# Shaping a minibinder for a methyltransferase DNA binding domain protein

The target is a Nitrosomonadales protein containing a methylated-DNA-[protein]-cysteine S-methyltransferase DNA binding domain, and the binder has 81 residues.

Target sequence: MRSASAEPHYDAVLAAPFAHLGVMADAQGVRRIDFLPADFPLQAGSTPHVQRLVQGLAHYWRDPVQTFDVPLSYQGSEHQLRVWQALLAIPVGQTRSYGDIAREIGSSPRAVGQACGANPLPILIPCHRVVARAGPGGFMHRRDDAALAYKDWLLRHESGAARR

Starting binder: SEKERDERIAKLAEELFEAYKKEFGGSPFAEDLERAYEEFEKARKEDPKKAEEALAVLKQQLQTMPFDPEKYEKLLKEINQ

Folding the sequences together gives this model.
């Protein structure tokens, strides 16, 4: 059973090269990004934070070496916030293992993985830059082909900029 | 007029996505732009409210696409009017 009202109400649906992005924003900033199938209808967003995100993403698609200038409005446990802050420090074109992050913040790889999966703002908080030692790991609490393809796309995009 | 403005925007958007397709070929951005253009063309023949919604989507897609702003300065000005 899935309720007909279970689908989130997005403030915008934006295009990305590999998916569509469902965006929620509030007065404080962008608070949620969901990956959606490419056939999910686009939806214009009119709020200032969404418009700023559109501009930042357009630049990112052209050249991933940049800092997003849009305010973020997210919440989490003390541990989640520590993990997400550590993700923000990973430079474009680089990766860390779950174990690396865990050692950095005094946590465990499993707990870091859970916090990465709970990231409300993929791309902006770069959880895709955290990988398993023997492969990409999961992405956004998923290990299916689509989720891993999104992660792979982002990593390749950022690695391509490093080659330039 | 509104109809003349909409027709100019539609033509300029078509020219932009053709140029973008030529440079990037088969890109999902080009496909999304084409769908946004087609939905705007359809909507402006049916209902002014649908036309305004479709125009907003078309404008957003054009802002999302990475292109040379000097090359497309005229289109960007028309869209923002």

The site includes the target's strand and loop residues from A12 to H20, loop residues A38 and L42 to G45, and a helical face running from V54 to R62. The starting binder meets it with P28, F29 and D32 on helix 2, V57 and Q60 on helix 3, and P66 and F67 in the following loop.

Every structure here is a model, and every verdict on binding is computed from the modelled interface rather than measured. Each mutant is made from the best design so far and compared with it, and all changes are in the binder.

## 1. Positions 28 and 61

What happens with P to L at position 28 and Q to V at position 61?

Prediction: The modelled interaction gets stronger, and both changes are carried forward. On helix 2, proline rests against only the target's P17, whereas leucine also reaches F18, A19 and A38. Position 61, on helix 3, merely grazes the target before and after. Leucine's wider nonpolar contact is the likelier explanation, although neither change is tested alone.

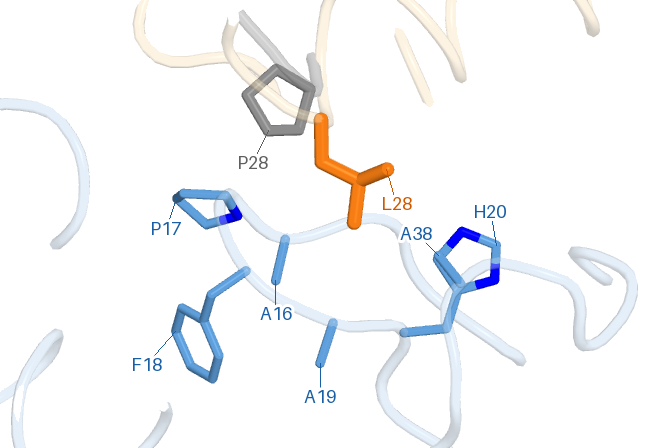
P to L at position 28 beside the target's P17, F18, A19 and A38, with the old side chain gray, the new one orange and target residues blue. Here and below, any dashes link polar atoms that lie close in one sampled model; the text goes by what most predictions agree on, which may be fewer bonds.

## 2. Positions 57 and 64

How does helix 3 take V to T at position 57 and T to D at position 64?

Prediction: The pair is predicted to destabilize the complex greatly. The binder's V57 lies against the target's L42, and its T64 skims A15, V54, A58 and W61. The mutant cannot be placed reliably, so its contacts are unknown. A hydroxyl and a charge may be costly to bury among these nonpolar neighbors.

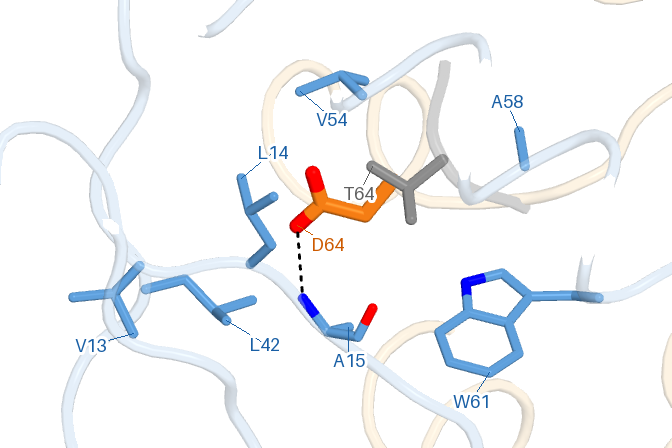
T to D at position 64, with the target's A15, V54, A58 and W61.

## 3. Positions 29, 60 and 68

What follows from F to Y at position 29, Q to E at position 60 and D to N at position 68?

Prediction: Predicted affinity is far lower, and no dependable pose emerges. In the best design so far, F29 nestles against the target's A15, A16, P17 and W61, while D68 only brushes R62. The binder's Q60 hydrogen bonds to the target backbone at V13, Q43 and G45. Glutamate lacks glutamine's side-chain hydrogen bond donor, a plausible cost, though tyrosine's added hydroxyl could also interfere.

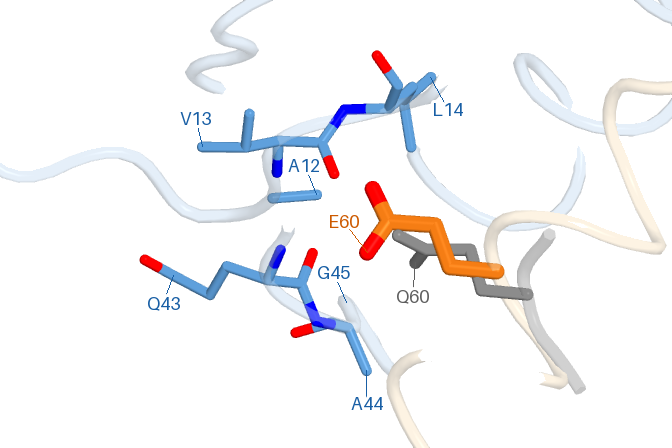
Q to E at position 60 near the target's V13, Q43 and G45, with the mutant laid onto the earlier design's pose.

## 4. Positions 60, 64 and 68

What about Q to N at position 60, T to E at position 64 and D to N at position 68?

Prediction: The calculation strongly disfavors this mutant. Its placement is too uncertain to read contacts from. Asparagine keeps the amide but is shorter, so it may fall short of the target backbone, and glutamate brings charge to the nonpolar surroundings of position 64.

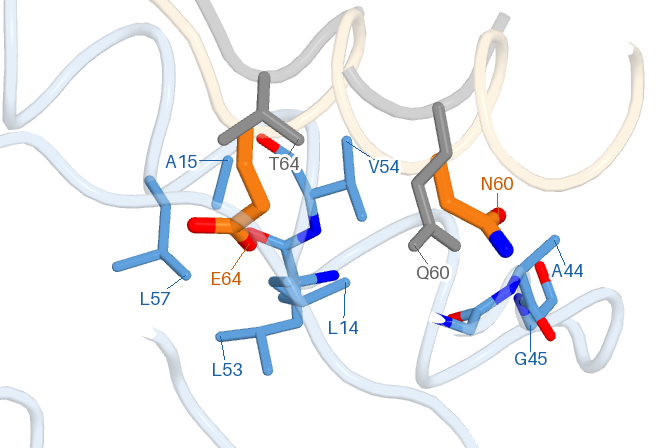
Q to N at position 60 and T to E at position 64 near the target's L14, A15, A44 and V54, with the mutant laid onto the earlier design's pose.

## 5. Positions 60 and 66

Where do Q to N at position 60 and P to L at position 66 lead?

Prediction: The modelled interaction gets much weaker. Asparagine loses glutamine's backbone hydrogen bonds and its contact with the target's L14, keeping only A44, which suggests that reach matters. In the loop, leucine meets the target's A58 in place of proline's partners W61 and R62, and the binder's P69 leaves R62. New hydrogen bonds elsewhere apparently do not compensate.

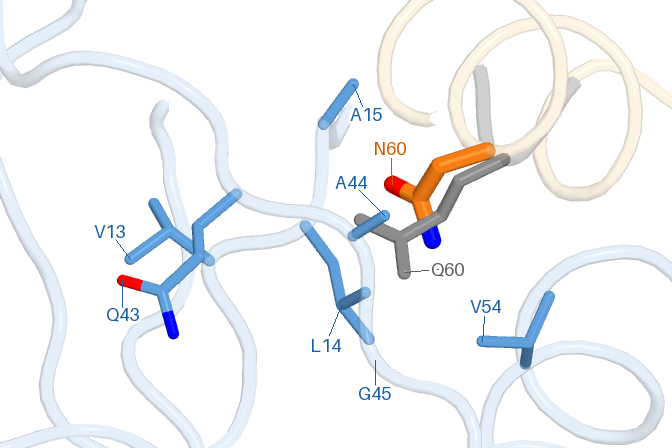
Q to N at position 60, with the target's V13, L14, Q43, A44 and G45.

## 6. Positions 65 and 67

How does the loop respond to M to F at position 65 and F to Q at position 67?

Prediction: Predicted affinity is essentially unchanged, and neither change is kept. Methionine hardly reaches the target's A58, whereas the new ring settles against P17 and W61. However, position 67 loses its backbone hydrogen bond to the target's R62, and the binder's P66 and P69 slip off W61 and R62, respectively. Gains and losses seem to cancel.

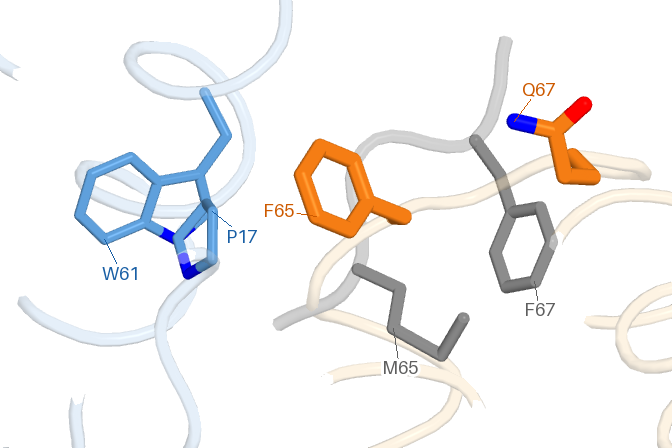
M to F at position 65 and F to Q at position 67, with the target's P17 and W61.

## 7. Positions 44 and 71

What comes of R to I at position 44 and K to E at position 71?

Prediction: This mutant is superior by the score and becomes the best design so far. Neither position, on helices 2 and 4, makes lasting contact with the target before or after. Elsewhere, the binder's S27 now meets the target's P17, L28 forms a backbone-to-backbone hydrogen bond with that proline, and Y72 rests on A58. The effect may be indirect, through the binder's shape or charge.

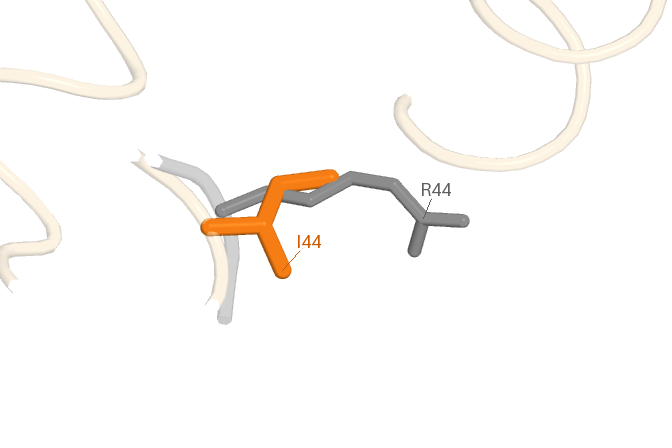
R to I at position 44, with no target residue close enough to be drawn.

## 8. Positions 60 and 67

What if we make Q to E at position 60 and F to V at position 67?

Prediction: The mutant is heavily disfavored by the calculation. The binder shifts, and glutamate trades glutamine's hydrogen bonds for one to the backbone of the target's A44. The binder's V57 leaves L42 and Q43, while its E23 gains a salt bridge to R62. Position 67 only skims R62 either way, so losing the glutamine is the likelier cause.

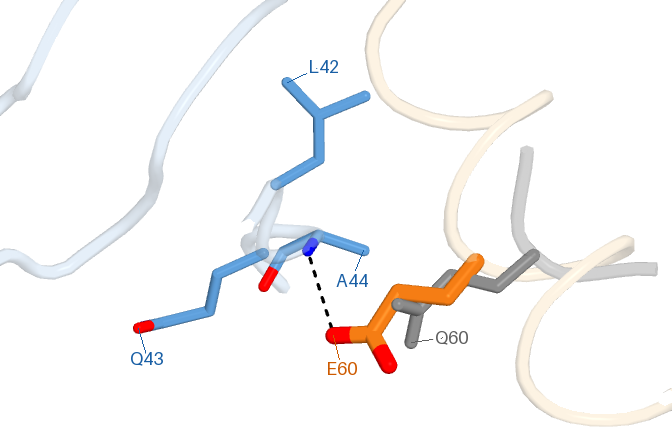
Q to E at position 60 near the target's L42, Q43 and A44, with the old binder laid onto the new pose.

## 9. Positions 28 and 34

How does helix 2 fare with L to K at position 28 and E to K at position 34?

Prediction: Predicted affinity is lower. Lysine 28 still lies along the target's P17, F18 and A38, but loses A19 and the backbone hydrogen bond. The contacts of the binder's S27 and Y72 go too, while position 34 stays clear of the target. Lysine's flexible, charged chain seems an imperfect substitute for leucine on this nonpolar patch.

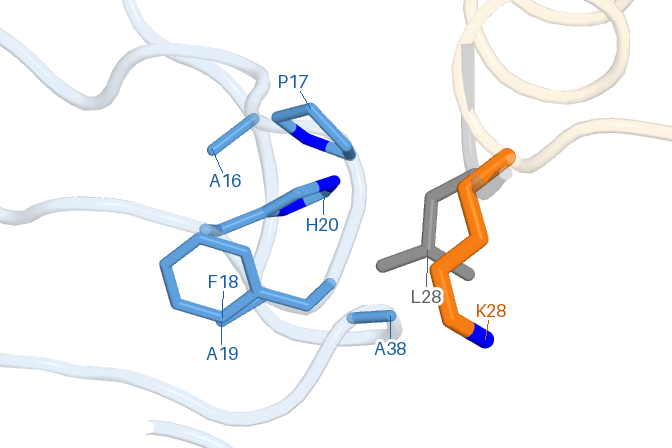
L to K at position 28, with the target's P17, F18, A19 and A38.

## 10. Positions 27, 28 and 65

What is the effect of S to I at position 27, L to M at position 28 and M to I at position 65?

Prediction: The changes are predicted to destabilize the complex severely. Isoleucine 27 loses serine's contact with the target's P17, and methionine 28 retains only P17, without the hydrogen bond. Position 65 remains peripheral, but the binder's P66, P69 and Y72 all lose contacts on the target helix. Being nonpolar is probably not enough at position 28; shape may matter too.

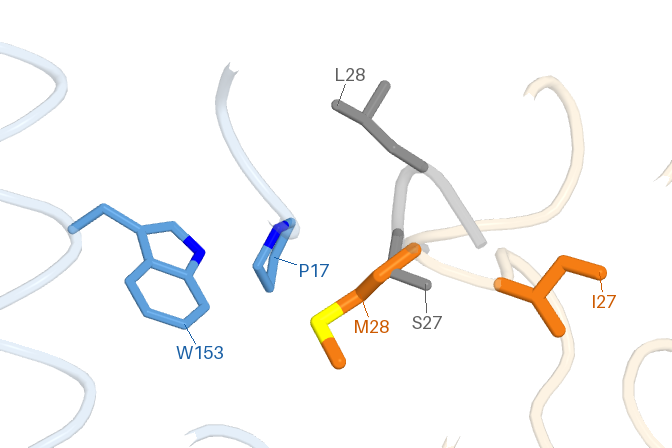
L to M at position 28 and S to I at position 27 near the target's P17 and W153, with the old binder laid onto the new pose.

## 11. Positions 27 and 28

And S to I at position 27 with L to G at position 28?

Prediction: This mutant is far inferior by the score. Isoleucine again makes no lasting contact, and glycine only grazes the target's P17. With no side chain, it leaves F18, A19 and A38 uncovered, and its flexibility may also loosen the start of helix 2.

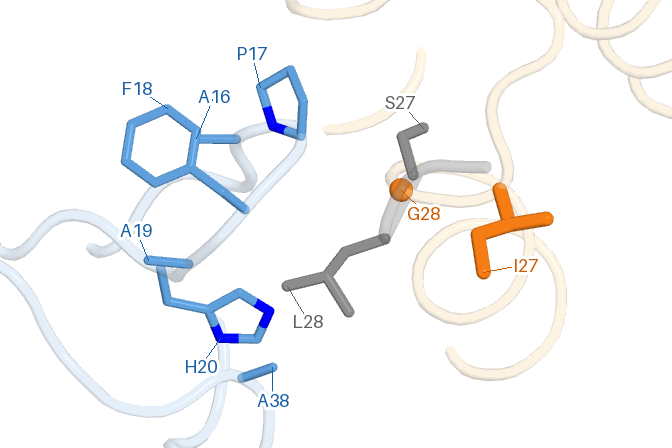
L to G at position 28 and S to I at position 27, with the target's P17, F18, A19 and A38.

## 12. Positions 28 and 72

What does L to K at position 28 do together with Y to E at position 72?

Prediction: The modelled interaction weakens sharply. Lysine keeps only the target's P17 and A38, and glutamate gives up tyrosine's contact with A58. The drop exceeds that of mutant 9, hinting that glutamate at position 72 adds a cost, although those mutants also differ at position 34.

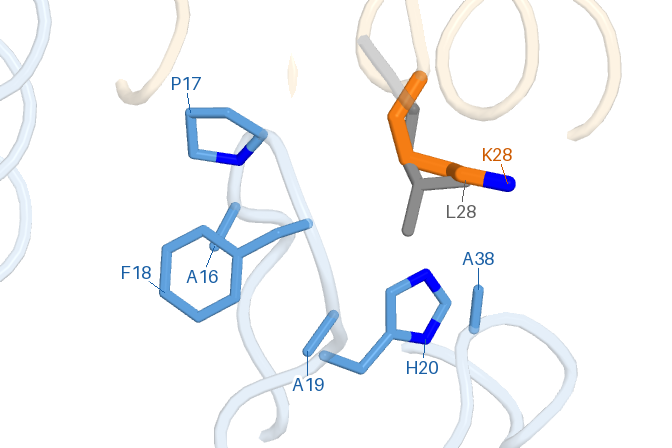
L to K at position 28, with the target's P17, F18, A19 and A38.

## 13. Positions 32, 35 and 66

How do D to Q at position 32, R to A at position 35 and P to K at position 66 play out?

Prediction: Predicted affinity is much lower. Glutamine keeps aspartate's hydrogen bond to the target's H20 and adds one to the A16 backbone, but loses L42. Alanine drops arginine's faint contacts with H20 and A38, and lysine exchanges W61 for A58 and a hydrogen bond to H59. Meanwhile, the binder's L28 leaves A19 and A38, and P69 leaves R62. The extra hydrogen bonds seem not to repay the lost packing.

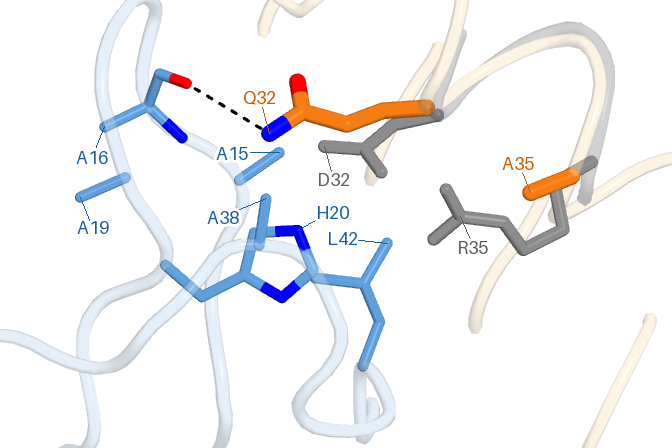
D to Q at position 32 and R to A at position 35, with the target's A15, A16, H20, A38 and L42.

## 14. Positions 64 and 72

What should we expect from T to S at position 64 and Y to R at position 72?

Prediction: The calculation favors this mutant, so both changes are kept. Threonine sits against the target's A15, whereas serine only skims A15, V54, A58 and W61. Arginine replaces tyrosine's contact with A58 by glancing contacts with Q55, A58 and H59. These lighter contacts do not explain the gain, though a small, neutral residue may suit position 64, given how mutants with acids there fare.

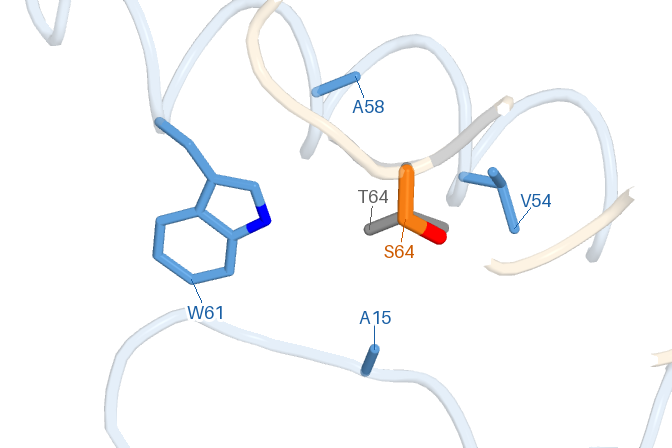
T to S at position 64, with the target's A15, V54, A58 and W61.

## 15. Positions 57 and 68

What results from V to I at position 57 and D to R at position 68?

Prediction: The modelled interaction holds about level, and the changes are not adopted. Isoleucine lies against the target's L42 just as valine does. Arginine comes closer than aspartate to the target's R62, where repulsion between like charges may offset the added packing.

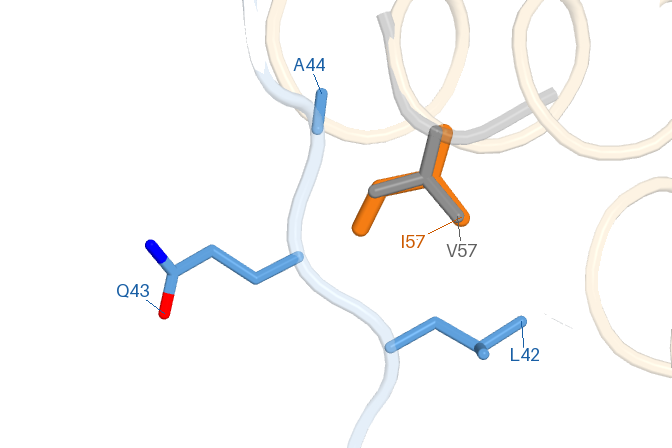
V to I at position 57, with the target's L42, Q43 and A44.

## 16. Positions 16, 17 and 34

What about L to Y at position 16, F to Y at position 17 and E to K at position 34?

Prediction: Together they are predicted to stabilize the complex, and all are carried forward. None of these positions, on the binder's helices 1 and 2, holds a contact with the target before or after, so the contacts offer no explanation. Lysine 34 also appears in mutant 9, which strengthens the suspicion that the loss there comes from position 28.

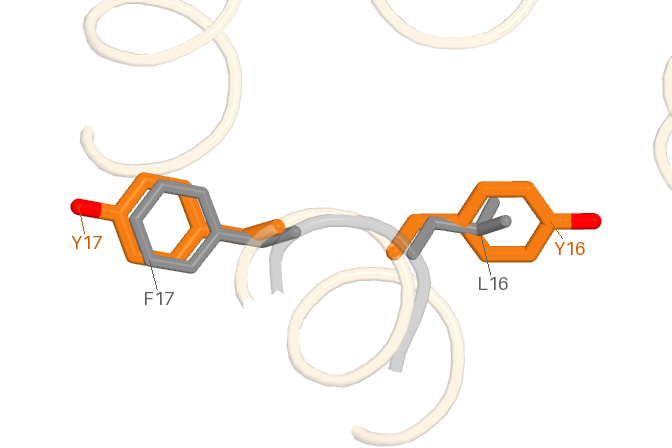
L to Y at position 16 and F to Y at position 17, with no target residue close enough to be drawn.

## 17. Positions 27, 66 and 67

What happens with S to Y at position 27, P to G at position 66 and F to L at position 67?

Prediction: The mutant is inferior by the score and is set aside. Tyrosine loses serine's contact with the target's P17, and position 67 remains marginal. Glycine only brushes W61 and R62, where proline sits snugly, and the binder's P69 again leaves R62. As with leucine and lysine at position 66, the loop may miss proline's rigidity.

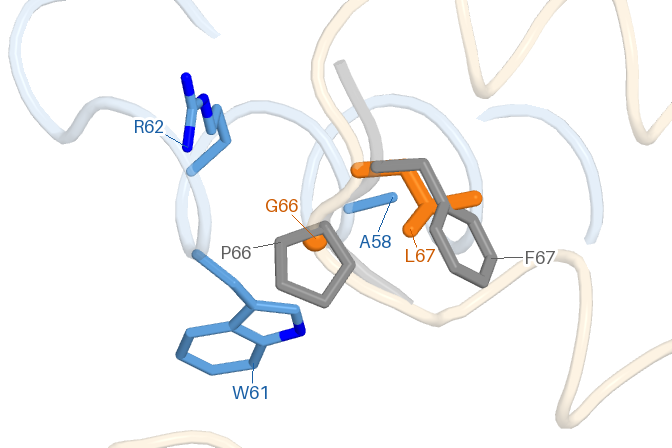
P to G at position 66 and F to L at position 67, with the target's A58, W61 and R62.

## What this target wants from a binder

The overall best design is mutant 16, which also carries the changes of mutants 1, 7 and 14. Its predicted affinity is far higher than the starting binder's, and its interface is modelled with confidence.

Final binder: SEKERDERIAKLAEEYYEAYKKEFGGSLFAEDLKRAYEEFEKAIKEDPKKAEEALAVLKQVLQSMPFDPEEREKLLKEINQ

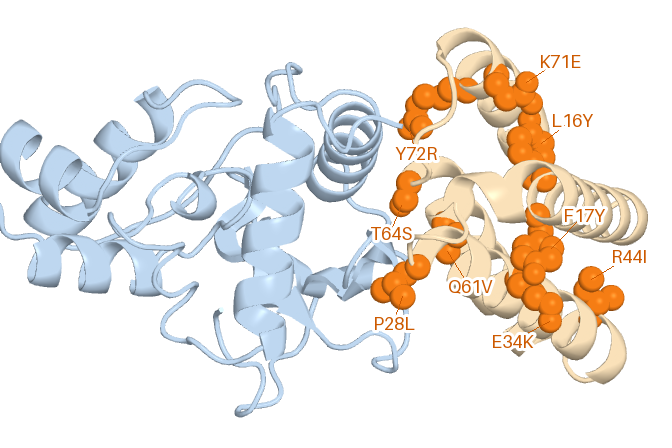
The whole final complex, with the target pale blue, the binder pale orange and the side chains that differ from the start as orange spheres.

The predictions favor leucine at binder position 28, covering the target's P17, F18, A19 and A38, with a small serine before it. They retain the aromatic F29 against the target's A15 to P17 and W61, and D32 hydrogen bonded to H20. On helix 3, they favor glutamine at position 60, whose length and neutral amide appear to suit the target backbone at V13, Q43 and G45. Position 57 takes a branched nonpolar residue against the target's L42, and position 64 a small, uncharged one. The binder's P66 rests on the target's W61 and R62, with P69 also on R62.

The calculation disfavors mutants that replace the binder's Q60, L28 or P66, enlarge position 27, or put an acid at position 64. Because changes always come in groups, these preferences are inferences. Positions away from the interface also deserve attention, since some predicted gains come from changes that make no steady contact with the target.